# Side-chain substitutions in a minibinder against a DUF5591 domain-containing protein

The target was a DUF5591 domain-containing protein from the Asgard group.

Target sequence: MDTSDDFLIGGDELFQEPRFVKHYEFMIEDYIPNIEKPIAFYLSCSKHKPYNKSPYRRVFQAMLSKKLAIRDLSQIYTVSEPAIIVPEELDDTNITKYDFPPSEMKEEGRNIFIERLSILLPKLIQAHKYSFYILPKHHRGIFEQALKNIIQNKKQSKLTENMLSSKVKYAPPVTYNLPKVREIVERTLKDSNRL

Starting binder sequence: QLFSDEEFEKKFKEVRKARRKVYKEYNEMREKGLEDDDEYQKLFVILKVMRELFIKIRKAYYNYNKYPPRDMKRLIKEFEKFVKKYQ

Predicted structure:
Amino acid sequence: MDTSDDFLIGGDELFQEPRFVKHYEFMIEDYIPNIEKPIAFYLSCSKHKPYNKSPYRRVFQAMLSKKLAIRDLSQIYTVSEPAIIVPEELDDTNITKYDFPPSEMKEEGRNIFIERLSILLPKLIQAHKYSFYILPKHHRGIFEQALKNIIQNKKQSKLTENMLSSKVKYAPPVTYNLPKVREIVERTLKDSNRL
Amino acid sequence: QLFSDEEFEKKFKEVRKARRKVYKEYNEMREKGLEDDDEYQKLFVILKVMRELFIKIRKAYYNYNKYPPRDMKRLIKEFEKFVKKYQ
Repeated sequence: MDTSDDFLIGGDELFQEPRFVKHYEFMIEDYIPNIEKPIAFYLSCSKHKPYNKSPYRRVFQAMLSKKLAIRDLSQIYTVSEPAIIVPEELDDTNITKYDFPPSEMKEEGRNIFIERLSILLPKLIQAHKYSFYILPKHHRGIFEQALKNIIQNKKQSKLTENMLSSKVKYAPPVTYNLPKVREIVERTLKDSNRL
Repeated sequence: QLFSDEEFEKKFKEVRKARRKVYKEYNEMREKGLEDDDEYQKLFVILKVMRELFIKIRKAYYNYNKYPPRDMKRLIKEFEKFVKKYQ
């Protein structure tokens, strides 16, 4: 078993590193989403590791608990090259010990990220009633292409375009726009009671 | 402690297979709105326990490079219970 604790620096080749391949295999084969949490949030990775200790993550979590009263109902996922998705339960592991600058990602790496994400996301989206992705342009583009791939590949999942449009919502990047994120979450949760 | 890595992987593969069956049935019942059914509640508890074990195994395996003996015995017991129910 390769359990190196080294801080890894690179580009597309990191998608093939055993640490990240084994993490993806765990996420696909073994990870069970938290079935007690109806809401999921997908956030970008942070230079501050572990993610749950970054200043932004603390403010975001405070908004969930103090303004919306939904922290205990909410699962946080980090969208990350090369790890694809890191659930918050694993934020304090070696899976976050890397530096993969966006400028180092090539078309092949982007395609790997999109494909792996598209295979993993159906399980996560189906486990949570609502999913909000709050991602800057680079990660948003990858995430949205993965959603399109899910719709087009009916062999992979039964998620339809209508199901995704009702379950999965974009909110603008969080650095300076928490009130807008709050508004979108509140509106989505209120609308769920119309059925 | 009681198992080599190969023996553990073999047993864990069996647990993975049984987990997929339980998770599929759980999701089917949830989609039908059967959350009050006794079988749904049973599946919910089983998956909650298995989730805790899989997370703990992931952290132990990747961060500490070892399996604690208590977690190994608990996983085996949950595996046996799980397989009997969903064979």

Nothing was measured experimentally, and all structures and effects on binding are computational predictions.

## Helix 1 and the ends of the interface

The first mutant carried the binder substitution Y26→M and came out far behind the starting sequence in the prediction. Y26, in helix 1, had rested against target I35, whereas methionine found no stable partner. The ring may have provided hydrophobic cover that this sequence could not otherwise supply.

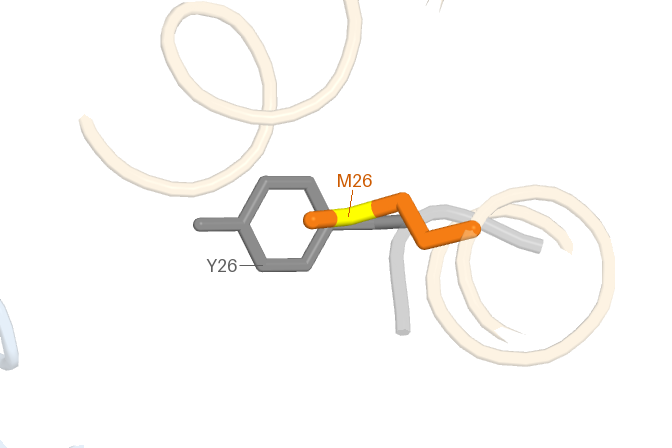
Y26→M, with the old binder overlaid on the new pose, the old side chain gray and the new one orange; target residues, blue in close-ups, are too distant to appear here. Here and below, any dashes link polar atoms that lie close in one sampled model; the text counts only contacts that most of the models share.

Y23→D left the prediction about level with the parent sequence and was not kept. Aspartate gave up the tyrosine's contact with target K123, while binder L47 gained one with target I35. The tyrosine apparently contributed little, or its loss was offset.

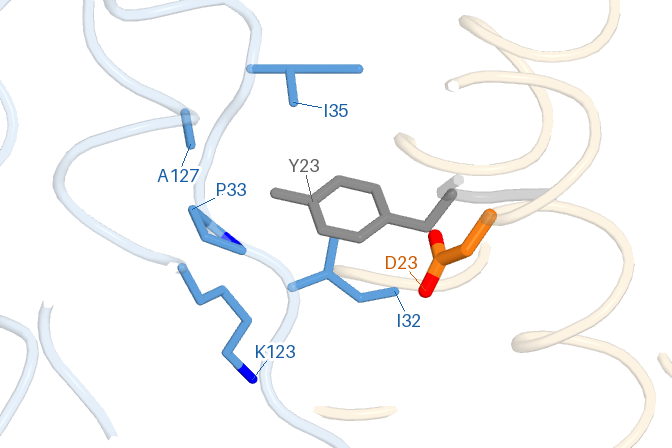
Y23→D with target I32, P33, I35, K123 and A127.

Together, F12→D and K59→H fell far behind. F12 had only grazed target D30, and aspartate put a second negative charge beside it. In helix 2, H59 still touched target L90 and T93, but lost the hydrogen bond to the target E89 backbone and replaced the salt bridge to target D92 with a hydrogen bond. Either the repulsion or the lost ion pair could have been responsible.

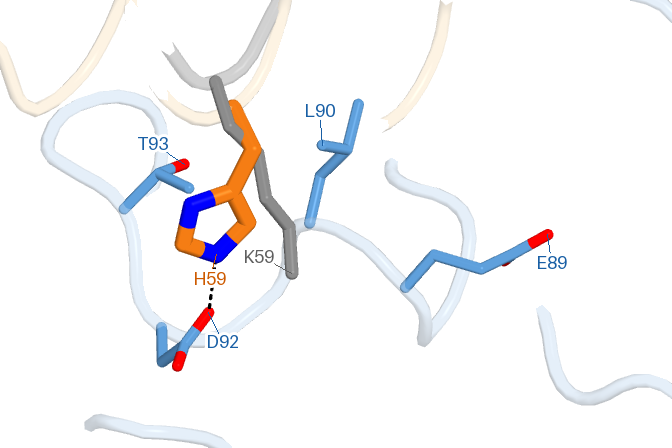
K59→H with target E89, L90, D92 and T93.

Y23→W came out ahead in the prediction and entered the parent sequence. Where tyrosine had reached only target K123, tryptophan also lay against I32, P33, I35 and A127, and binder L47 gained contacts with target I32 and I35. The larger indole probably covered a mostly nonpolar patch that neither tyrosine nor aspartate could span.

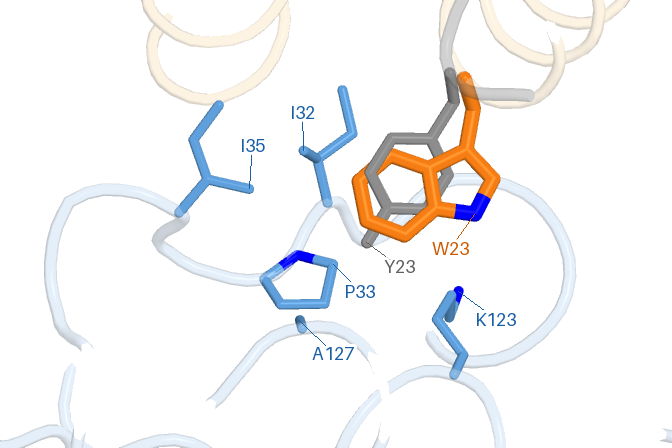
Y23→W with target I32, P33, I35, K123 and A127.

The mutant combining Y26→V with N63→H finished roughly even with the new parent sequence and was set aside. Valine only brushed target I35, and the loop histidine lost asparagine's marginal contacts with target D92, T93 and N94. Binder N27 and E31 newly engaged target Q126. Those contacts, or the cover that W23 now gave target I35, may explain why removing Y26 was tolerated here.

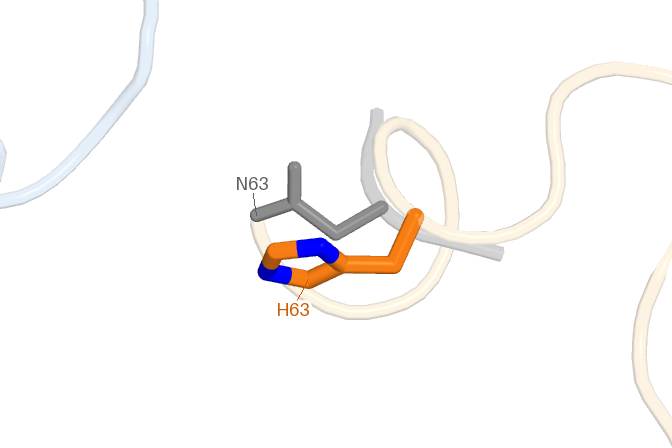
N63→H, with the old binder overlaid on the new pose and no target residue near enough to draw.

## The acidic patch and the binder's third helix

F12→Y with R19→K moved the design ahead, and both substitutions were carried forward. F12 had lacked a steady partner, but tyrosine leaned on target D30 and hydrogen-bonded to it. K19 reproduced arginine's hydrogen bond to the target E29 backbone and its contacts with target D30 and I32. The new hydroxyl offers a plausible explanation, although neither substitution was tested alone.

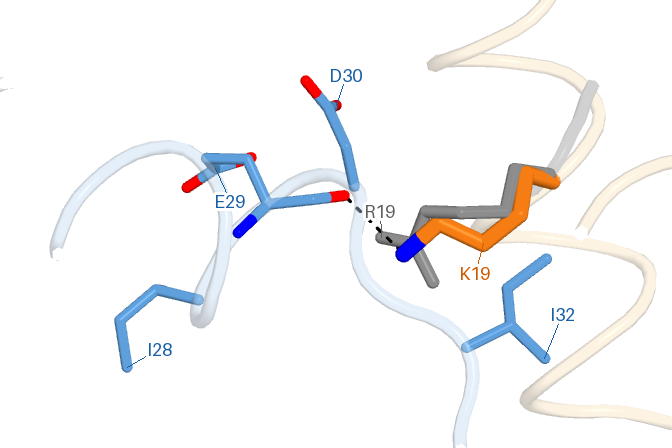
R19→K with target I28, E29, D30 and I32.

The prediction hardly moved with R70→D and R74→Y, which were not retained. Neither helix 3 position made lasting contact with the target before or after, consistent with tolerance of even a charge reversal.

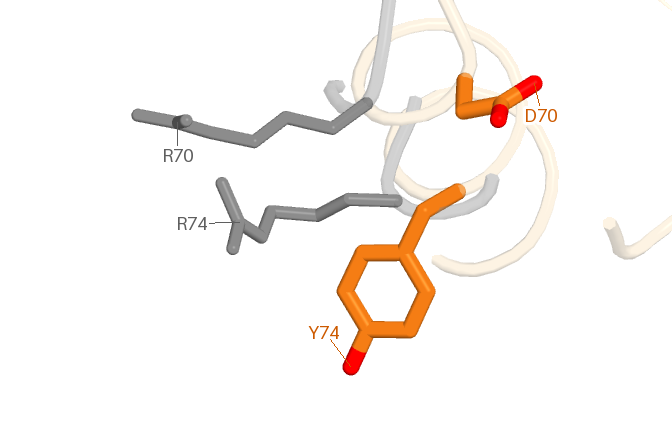
R70→D and R74→Y, with the old binder overlaid on the new pose and no target residue near enough to draw.

## Helix 2 and the target loops

R51→K came out about even, so arginine stayed. Lysine preserved the hydrogen bonds to target Y31 and the I32 backbone, the contacts along target I32, P33 and N34, and the salt bridge to target E89. Either long, positively charged side chain seemed able to fill this site.

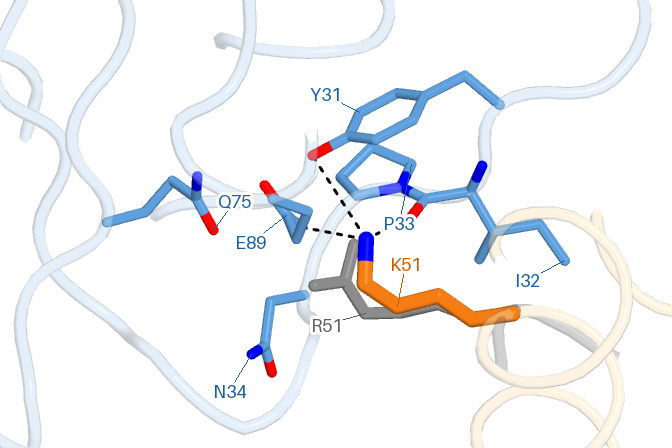
R51→K with target Y31, I32, P33, N34, Q75 and E89.

F44→Y made no appreciable difference to the prediction and was dropped. Phenylalanine had touched target I35 and E36, while tyrosine kept only I35. The added hydroxyl found no hydrogen-bond partner on the target.

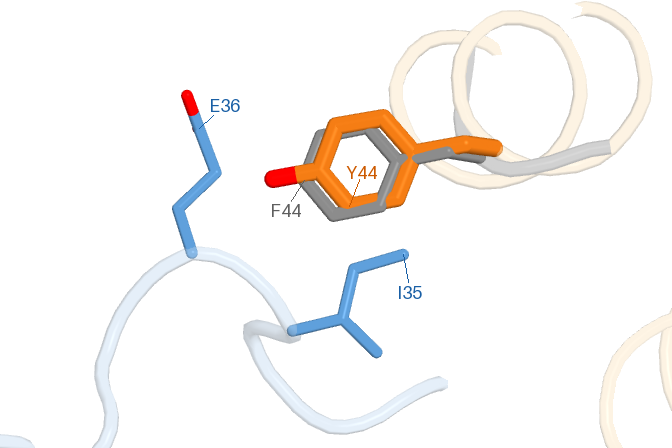
F44→Y with target I35 and E36.

With M29→L and I55→L, the mutant kept pace with the parent sequence without replacing it. Binder position 29, in helix 1, had no stable target contact in either form. L55 extended isoleucine's contact with target E89 to include Y31 and L90, but binder K59 lost its own contact with L90, so the packing may simply have been redistributed.

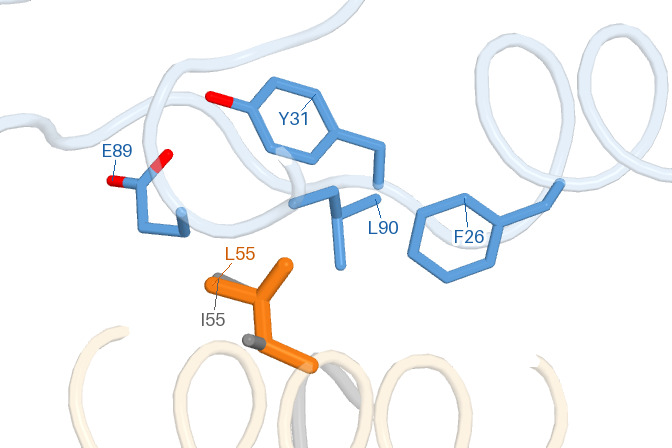
I55→L with target F26, Y31, E89 and L90.

R51→L came out behind in the prediction. Leucine sat against target Y31, I32 and N34, but could form neither arginine's hydrogen bonds nor its salt bridge to target E89. Since lysine had been tolerated, the site appeared to favor a charged hydrogen-bond donor over nonpolar bulk alone.

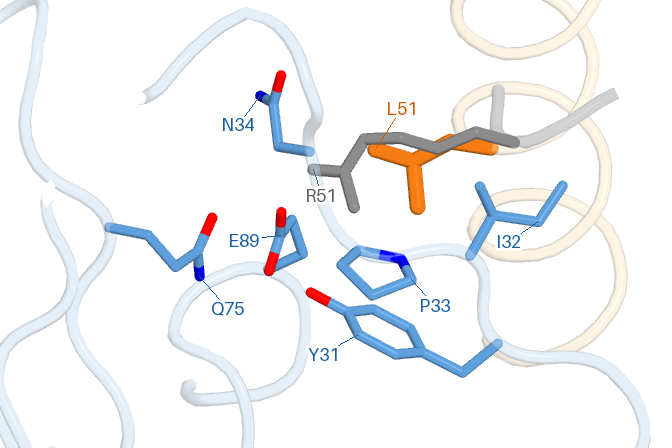
R51→L with target Y31, I32, P33, N34, Q75 and E89.

## Charged side chains and their neighbors on helices 1 and 2

After R30→Y the prediction was much the same, and the parent sequence stood. Arginine had donated hydrogen bonds to the backbone of target Q126 and A127, whereas tyrosine made no persistent contact. Those bonds therefore seemed dispensable.

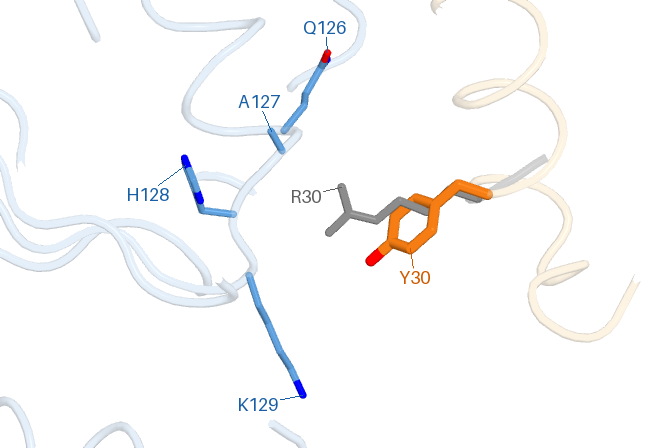
R30→Y with target Q126, A127, H128 and K129.

R20→Q also finished about level and was not adopted. A salt bridge to target E29 gave way to a glancing contact. Water competes with surface ion pairs, which may be why this one mattered little.

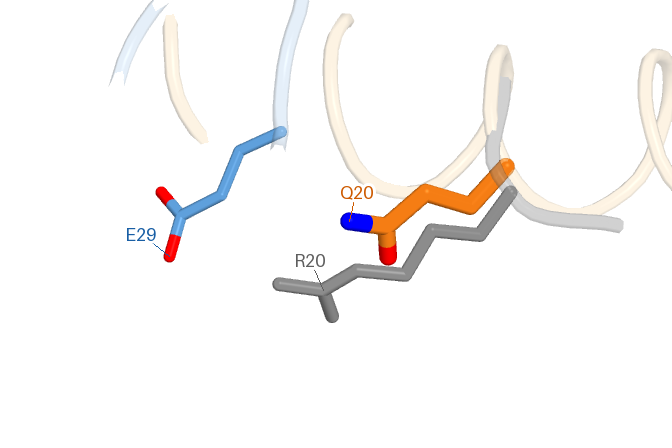
R20→Q with target E29.

Pairing K19→R with F54→M put the mutant behind the parent sequence. R19 kept lysine's contacts and added a salt bridge and a backbone hydrogen bond to target D30. M54 still touched target D30 but lost phenylalanine's contact with I32, and binder Y62 parted from target I95. Lost aromatic packing may have outweighed the polar gains, though the two substitutions were not separated.

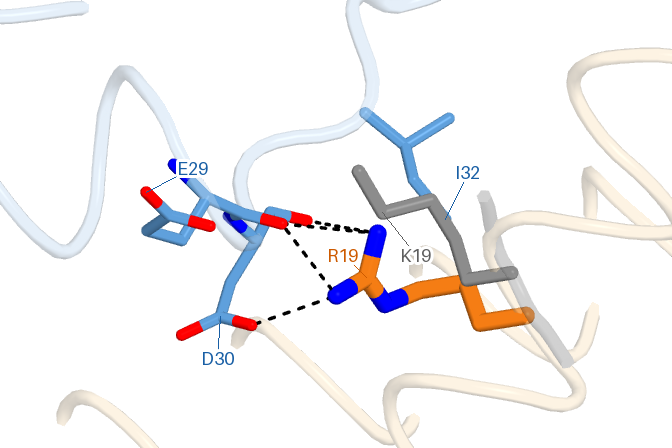
K19→R with target E29, D30 and I32.

K48→R with Y62→E came out neither clearly ahead nor behind and was not kept. R48 maintained lysine's salt bridge to target E36. E62 stayed against target T93 and N94, but lost tyrosine's contacts with H23 and I95 and approached the like charge of target D5. Binder R58 gained a hydrogen bond to target H23, yet the contacts do not fully explain why these changes were tolerated.

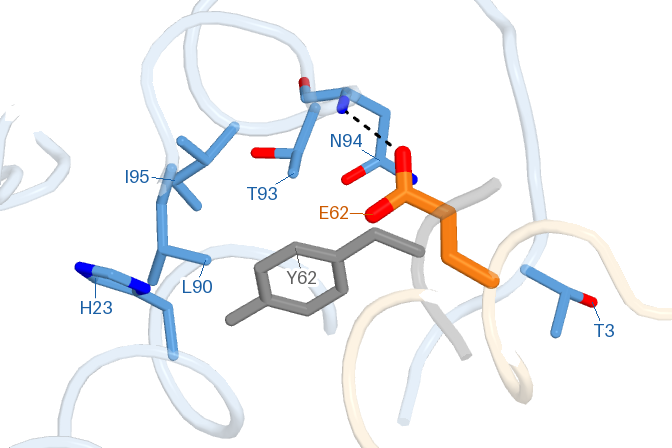
Y62→E with target T3, H23, L90, T93, N94 and I95.

## The whole interface

The best design carried F12→Y, R19→K and Y23→W. It came out far ahead of the starting sequence in the prediction, with a confidently modelled interface.

Final binder sequence: QLFSDEEFEKKYKEVRKAKRKVWKEYNEMREKGLEDDDEYQKLFVILKVMRELFIKIRKAYYNYNKYPPRDMKRLIKEFEKFVKKYQ

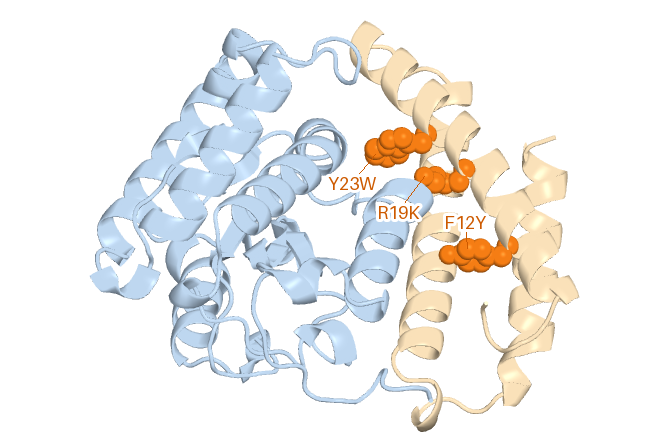
The final complex, with the target pale blue, the binder pale orange and the side chains that differ from the start as orange spheres.

The predictions favored a binder that covered the nonpolar face of the target loop at I32, P33 and I35 while pairing with the acidic residues nearby. Tryptophan at binder position 23 was the clearest single gain, with Y26, F44, L47 and F54 lining the same patch. Position 51 did best with arginine or lysine, each linking target Y31, the I32 backbone and E89. Beside target D30, tyrosine at binder position 12 and lysine at 19 were favored as a pair.

The predictions disfavored leucine at binder position 51 and, at least before W23 was present, methionine at 26. They also disfavored the binder combinations D12 with H59 and R19 with M54, which suggests caution about placing an acid beside target D30 or thinning the aromatic cover on target I32. Binder positions 20, 29, 30, 44, 48, 55, 62, 63, 70 and 74 accepted the substitutions tried with little predicted effect.